# Mutating a minibinder against a DUF4440 domain-containing protein

The surface that this binder covers is a largely hydrophobic patch, made of a tyrosine, an isoleucine and leucines on the target's strands. A glutamate lies beside them, and neighboring loops offer polar groups. The target is a DUF4440 domain-containing protein from Enterobacterales, and the binder is a helical miniprotein of 87 residues. All structures and effects on binding described here come from calculation, not from experiment.

Target sequence: MNLPLQLEDTLFTAMKNSDVAALTALIADDLLFINHAGQRVTKAQDIGLHSSGAITIQAIERESFESRQDEHCIIIDTCVVITGTYAGEPLNGRFHHFRTWVKRHGDWQVLGLKTTLL

Starting binder sequence: MRYRLTPRQRRKLIRELRELMREFVLGLPPFSAALAVRLARRFVDALEAGGVEIAEEDLEEAERNAPPEEREGIRRVARVVRRVAAE

Structure prediction before any mutation:
Amino acid sequence: MNLPLQLEDTLFTAMKNSDVAALTALIADDLLFINHAGQRVTKAQDIGLHSSGAITIQAIERESFESRQDEHCIIIDTCVVITGTYAGEPLNGRFHHFRTWVKRHGDWQVLGLKTTLL
Amino acid sequence: MRYRLTPRQRRKLIRELRELMREFVLGLPPFSAALAVRLARRFVDALEAGGVEIAEEDLEEAERNAPPEEREGIRRVARVVRRVAAE
């Protein structure tokens, strides 16, 4: 089992459980996140979807996965299908995630993310 | 002001609001659109139940009461409503 996939699985599990404590630990305070609409998204806004109950995630199905790894940086290029709800409406979408993990003080955190709707 | 909708306008508005809700939902993680989705759902439900009117005050109040980051989603719902009602 490789570290990039382990990090991604840990993140997806936290998302599916709406585990705010885990998400808070996994996401850098200085996150740079640009969503599919080109909007900047802060860590607080991202976690707020889970803590407010606005989003539920039932399944994340990985369709493809590539990574590049250095001692302190992991770049992920992955396509996923996400099933759940948003604001009470059914969610079923196919997404491309380009995510950057960095190692800081012994811990891996998400620092960069760009999402694209397919 | 109140928009009184013809049957054709009602069907078009339902269709366009559903399309807008899909756009907002599929923007995962979609920030600043949860209130807009709820507003659109409320209008769709009322129109599907036979409603023929939408009050301009409801659009204005939704925007006024929303946090600043939610207002653009509300404005997009309002633009769809106003455009369809003017046809």

In the starting model, the binder's first helix sets Met21 against target Glu89, Val25 against Tyr86 and Leu91, and Leu26 against Leu91 and Leu117. The backbone of binder Gly27 hydrogen-bonds to target His36. From the following loop, Leu28 meets target Ile55 and Ala33 meets Tyr86. On the second helix, Val37 covers target Tyr86, Ala87 and Glu89, while Arg41 forms a salt bridge with Glu89.

Each variant is built on, and compared with, the best design so far, called the template.

## Variant 1: L28N and P29T

In the binder's loop, Leu28 rests on target Ile55 and Pro29 grazes target Asn35. Replacing them with asparagine and threonine is predicted to be very damaging. The variant has no reliable docked position. Losing a hydrophobic contact or the proline's stiffness could be responsible, and the two effects cannot be separated.

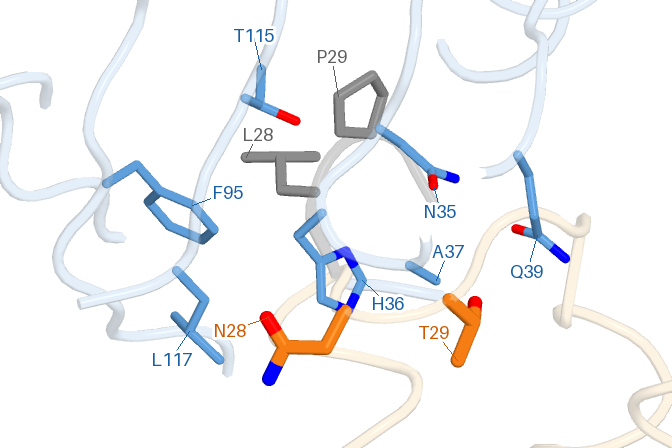
L28N and P29T laid onto the template's pose near target Asn35, His36 and Gln39, with old side chains in gray, new ones in orange and target residues in blue. These views use one predicted model apiece and draw its polar contacts as dashes; the description keeps to bonds found in a majority of the models.

## Variant 2: V25Y

Binder Val25, on the first helix, sits against target Tyr86 and Leu91. With tyrosine here, the design scores far below the template. No convincing complex emerges, which suggests that the large ring does not fit a space suited to valine.

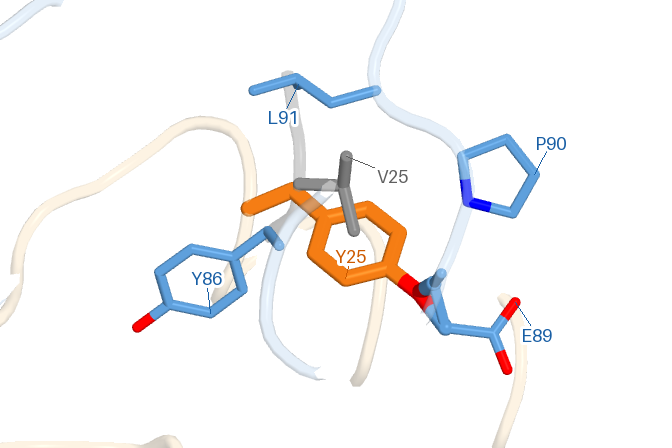
V25Y beside target Tyr86, Glu89, Pro90 and Leu91.

## Variant 3: P30W

Pro30, in the binder's loop, has no consistent contact with the target. Tryptophan is predicted to be tolerated, with about the same result, and the template stays. The binder shifts, placing Trp30 against target His36, Leu49, Ile55, Tyr86, Leu91 and Phe95, with a backbone hydrogen bond to Tyr86. These contacts bring no net gain, perhaps because repositioning the binder has an offsetting cost.

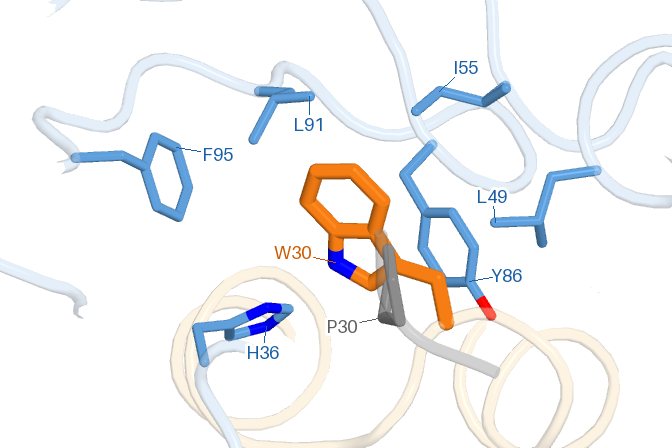
P30W among target His36, Leu49, Ile55, Tyr86, Leu91 and Phe95.

## Variant 4: L28E and P30A

Glutamate replaces binder Leu28, which leans on target Ile55, and alanine replaces Pro30, which has no steady partner. The pair is strongly disfavored by the calculation, and the binder cannot be placed with confidence. A charge beside isoleucine is a plausible penalty, although a looser loop may also contribute.

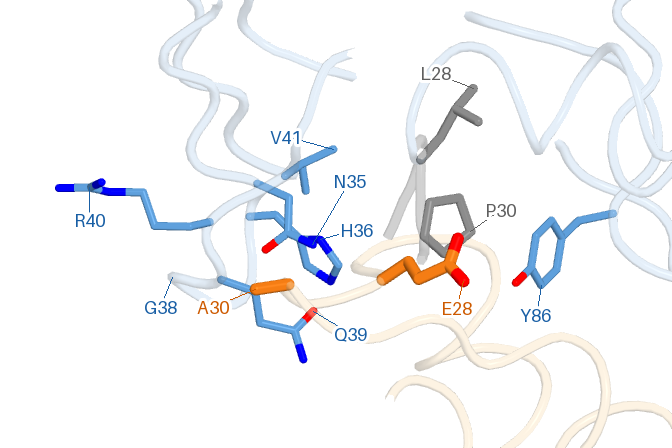
L28E and P30A laid onto the template's pose, near target Asn35, Gln39, Val41 and Tyr86.

## Variant 5: P30L

Binder Pro30, still without a regular target contact, becomes leucine. Predicted affinity decreases. There is no dependable pose to explain why, but added hydrophobicity alone does not seem to help here.

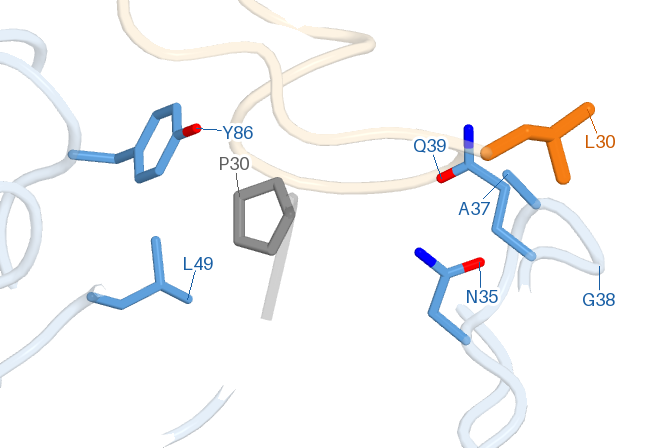
P30L laid onto the template's pose, near target Asn35, Gln39, Leu49 and Tyr86.

## Variant 6: A34V

Ala34, on the binder's second helix, only brushes target Ala54, Tyr86 and Ala87. The valine variant is predicted to bind more tightly and becomes the template. Val34 nestles against target Ala54 and Ala87, where its extra methyl groups probably fill room left by these small side chains.

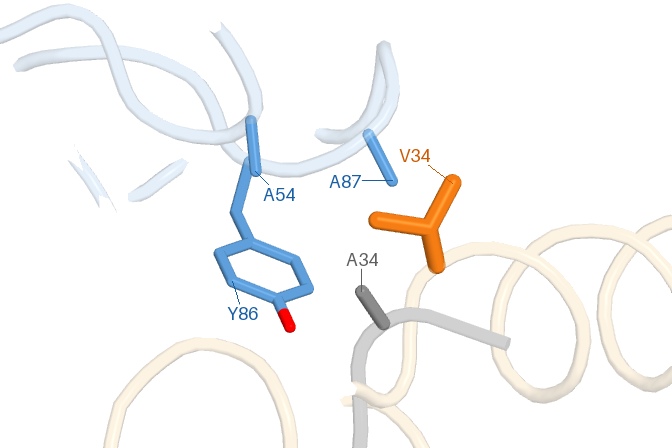
A34V beside target Ala54, Tyr86 and Ala87.

## Variant 7: V25Y

In the template carrying A34V, binder Val25 still contacts target Tyr86 and Leu91. Tyrosine is predicted to be severely damaging, and the binding geometry is unresolved. Better packing on the second helix apparently does not make up for extra bulk on the first.

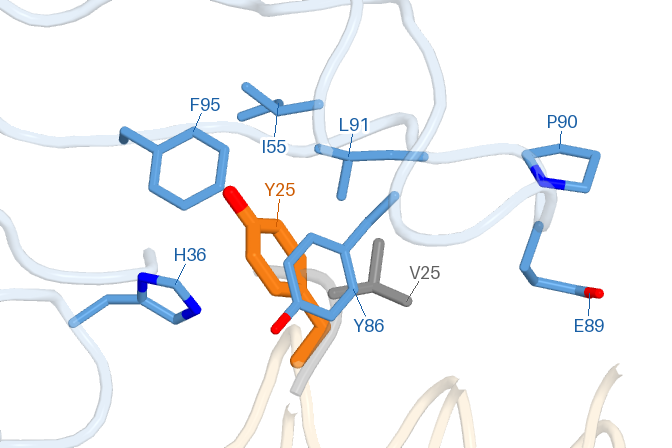
V25Y near target Ile55, Tyr86, Leu91 and Phe95.

## Variant 8: P30F

In the current template, binder Pro30 lies against target Gln39, and its backbone hydrogen-bonds to Gln45. With phenylalanine, predicted affinity decreases sharply.

The binder moves, so that Phe30 meets target Leu49 and makes a backbone hydrogen bond to Tyr86. Binder Met21 gains contact with target Glu89, binder Phe31 with Leu49, and the backbone of binder Leu26 with His36. The ring may draw the loop into an arrangement worth less than the one it gives up.

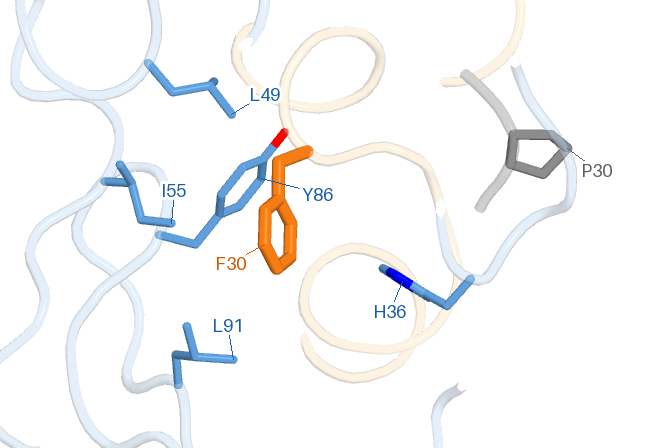
P30F with the old binder laid onto the new pose, near target His36, Leu49 and Tyr86.

## Variant 9: F24I and P29G

Binder Phe24, on the first helix, lightly touches target Tyr86, while Pro29 skims target Asn35 and Gln39. With isoleucine and glycine in their places, the variant scores below the template.

Both new residues remain marginal contacts. Elsewhere, binder Met21, Phe31 and Val34 gain contacts with target Glu89, Gln45 and Tyr86, respectively. However, binder Leu26 leaves target Leu91, and Pro30 loses target Gln39 and Gln45. Glycine may loosen the loop, though F24I could share the blame.

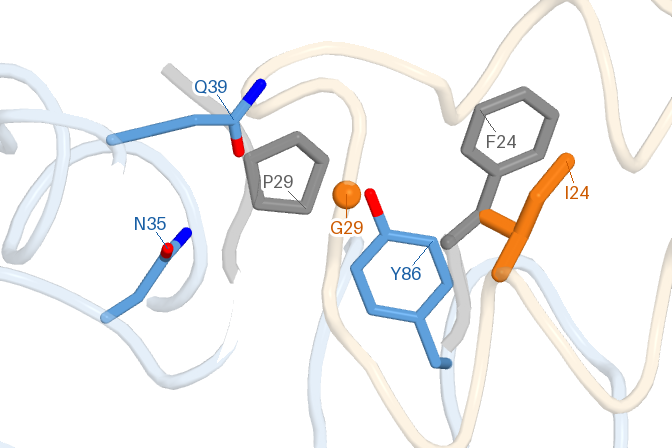
F24I and P29G near target Asn35, Gln39 and Tyr86.

## Variant 10: V25N

Asparagine takes the place of binder Val25 against target Tyr86 and Leu91. The variant is predicted to bind much more weakly, and no trustworthy pose is found. Asparagine is close to valine in size, so bulk cannot be the whole story. Together with V25Y, this suggests a need for a side chain that is both compact and nonpolar.

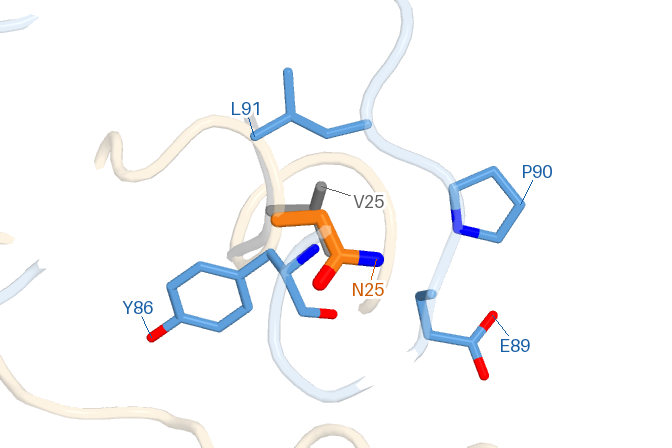
V25N laid onto the template's pose, beside target Tyr86, Glu89, Pro90 and Leu91.

## Variant 11: R38W and R41N

On the binder's second helix, Arg38 just reaches target Ala87, and Arg41 pairs with target Glu89. Changing them to tryptophan and asparagine is heavily disfavored by the calculation, leaving the binder's placement uncertain. Neutral asparagine cannot keep the salt bridge, which is a likely cost, but the tryptophan may also interfere.

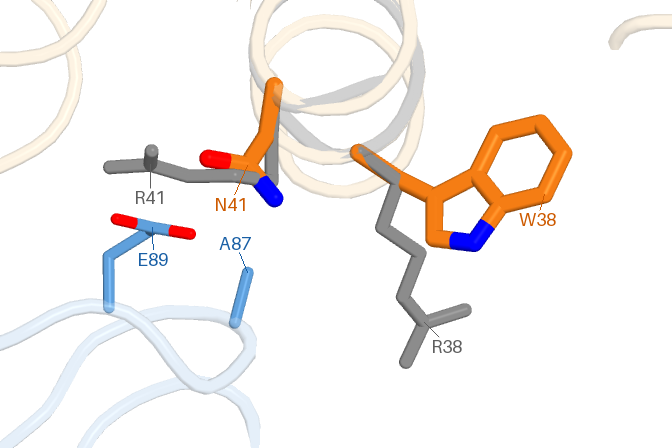
R38W and R41N laid onto the template's pose, beside target Ala87 and Glu89.

## Variant 12: L26S and S32A

Binder Leu26 spans target Leu91 and Leu117, while the loop residue Ser32 has a glancing contact with target Tyr86. The variant with serine at 26 and alanine at 32 scores far below the template. It yields no credible complex. Removing leucine from a hydrophobic cluster seems the likelier cause, although neither mutation is tested alone.

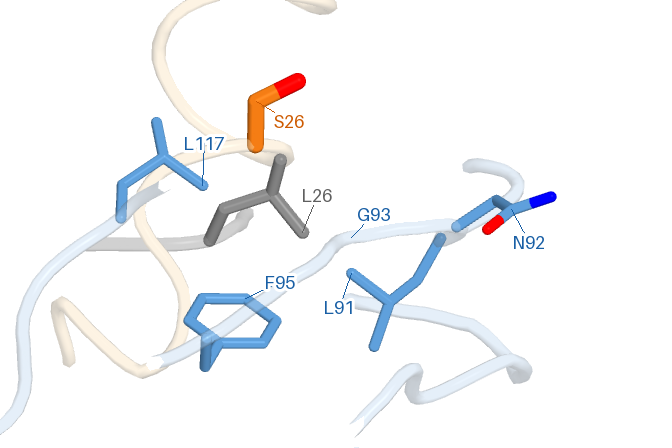
L26S near target Leu91, Phe95 and Leu117.

## Variant 13: P30N

Binder Pro30, which contacts target Gln39 and hydrogen-bonds through its backbone to Gln45, becomes asparagine. The mutation is predicted to be advantageous and joins A34V in the template.

Asn30 lies against target Gln39 and Val41, makes backbone hydrogen bonds to Gln39 and Gln45, and also bonds to the backbone of Arg40. Nearby, binder Leu28 settles onto target Ile55 and Tyr86. Unlike proline, asparagine can donate hydrogen bonds from both backbone and side chain, which probably suits this polar edge of the site.

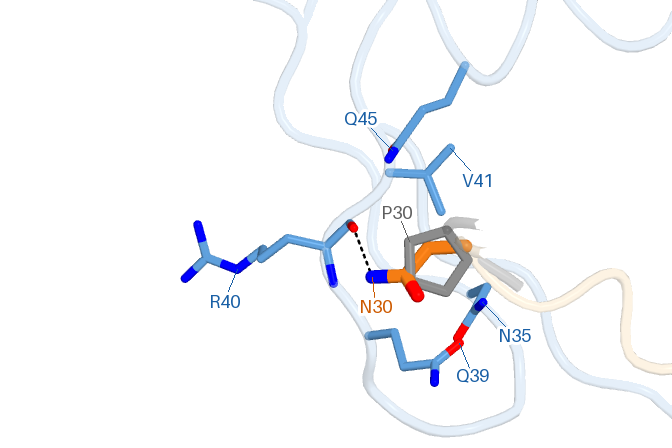
P30N beside target Asn35, Gln39, Arg40, Val41 and Gln45.

## Variant 14: V25Y

With Asn30 and Val34 in place, binder Val25 remains against target Tyr86 and Leu91. On changing it to tyrosine, predicted affinity decreases steeply. No well-defined pose results, so the revised loop does not appear to make room for the ring.

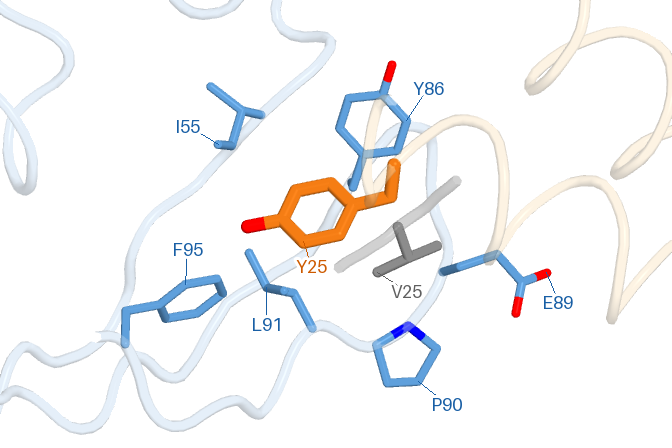
V25Y near target Tyr86, Glu89, Leu91 and Phe95.

## Variant 15: A55S and R79E

Binder Ala55 lies in a loop and Arg79 on the fourth helix, and neither has a lasting target contact. The change to serine and glutamate is favored by the calculation, and both mutations enter the template. The new residues also stay off the target, so contacts do not explain the gain. An effect on the binder's fold or net charge is possible, and neither mutation can be credited alone.

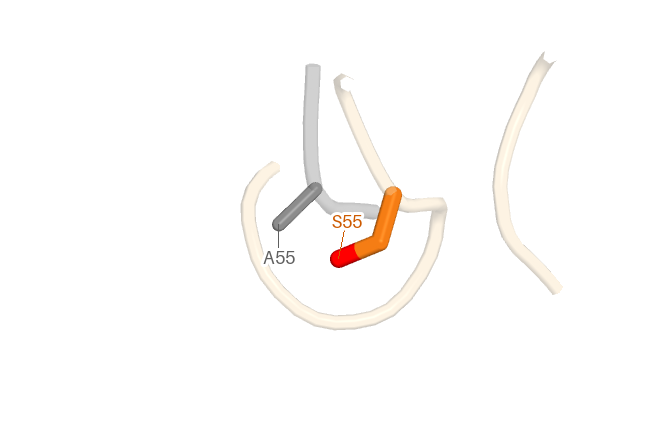
A55S on the binder, with no target residue close enough to be drawn.

## Variant 16: G27Y

Gly27 ends the binder's first helix and, in this template, only grazes target Asn35. The tyrosine variant is predicted to bind more weakly. Tyr27 reaches target His36 and Leu117 and makes a backbone hydrogen bond to His36, but binder Leu26 loses target Leu91 and Asn30 loses target Val41. The ring seems to win its contacts at its neighbors' expense.

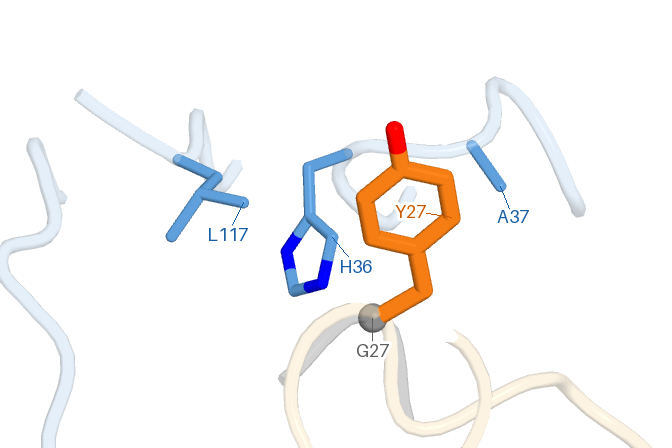
G27Y beside target His36, Ala37 and Leu117.

## Variant 17: N30F

Binder Asn30 engages target Gln39, Arg40, Val41 and Gln45. Replacing it with phenylalanine is predicted to be highly damaging.

The pose changes, with Phe30 against target His36, Leu49, Ile55, Tyr86 and Leu91 and its backbone bonded to Tyr86. Binder Met21, Pro29 and Phe31 pick up contacts, but Leu26 parts from target Leu91, and Leu28 from target Ile55 and Tyr86. Every aromatic tried at position 30 shifts the binder without benefit, and here the move probably costs both polar bonds and useful leucine packing.

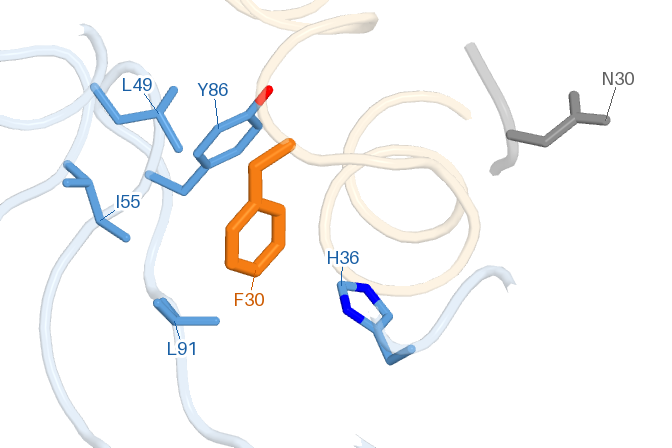
N30F with the old binder laid onto the new pose, near target His36, Leu49, Ile55, Tyr86 and Leu91.

## Variant 18: V25Y

In the template that now includes A55S and R79E, tyrosine replaces binder Val25 at its contact with target Tyr86 and Leu91. The variant is strongly disfavored by the calculation and has no reliable pose. The same result on each template points to a local problem of fit.

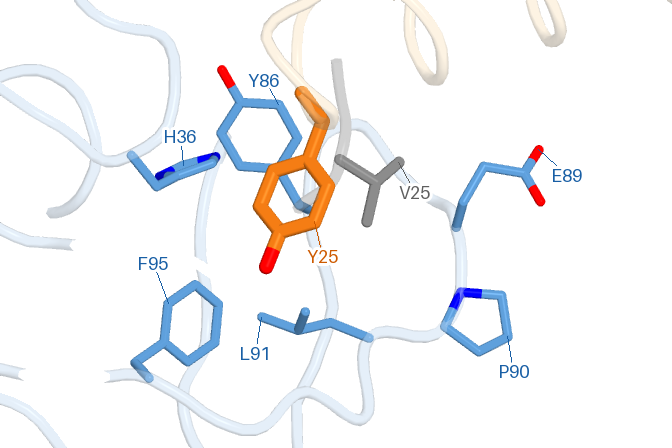
V25Y near target His36, Tyr86, Leu91 and Phe95.

## The resulting design

The best design carries P30N, A34V, A55S and R79E. It is predicted to bind far more tightly than the starting binder, and its interface is modelled with confidence.

Final binder sequence: MRYRLTPRQRRKLIRELRELMREFVLGLPNFSAVLAVRLARRFVDALEAGGVEISEEDLEEAERNAPPEEREGIRRVAEVVRRVAAE

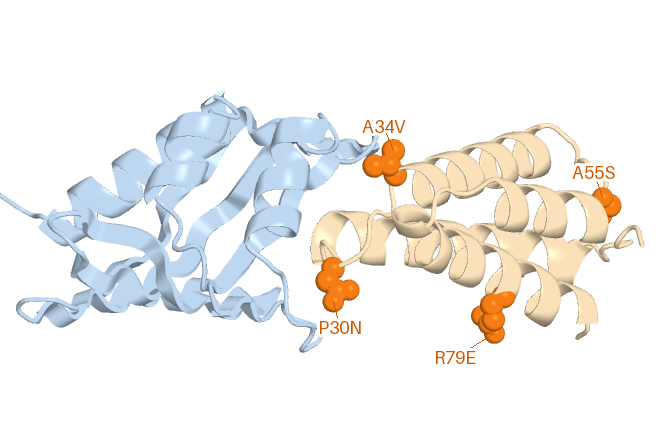
The whole final complex, with the target in pale blue, the binder in pale orange and the side chains that differ from the start as orange spheres.

## What this target wants from a binder

The predictions favor nonpolar cover over target Ile55, Tyr86, Leu91 and Leu117. At binder position 25, compact valine is much preferred to tyrosine or asparagine. Binder Leu26 and Leu28 also appear worth keeping, as does the salt bridge from Arg41 to target Glu89, although each is changed only alongside another residue. Binder Ala33 and Val37 complete the cover over target Tyr86 but are untested.

Around this core, the calculations favor valine at binder position 34, against target Ala54 and Ala87, and asparagine at position 30, hydrogen-bonding with target Gln39, Arg40 and Gln45. They also favor A55S with R79E, for reasons the interface does not show.

They argue against polar replacements in the hydrophobic core, tyrosine at binder position 27, and large hydrophobic residues at position 30, which are neutral at best. In these models, a new contact is most useful when it leaves the surrounding ones in place.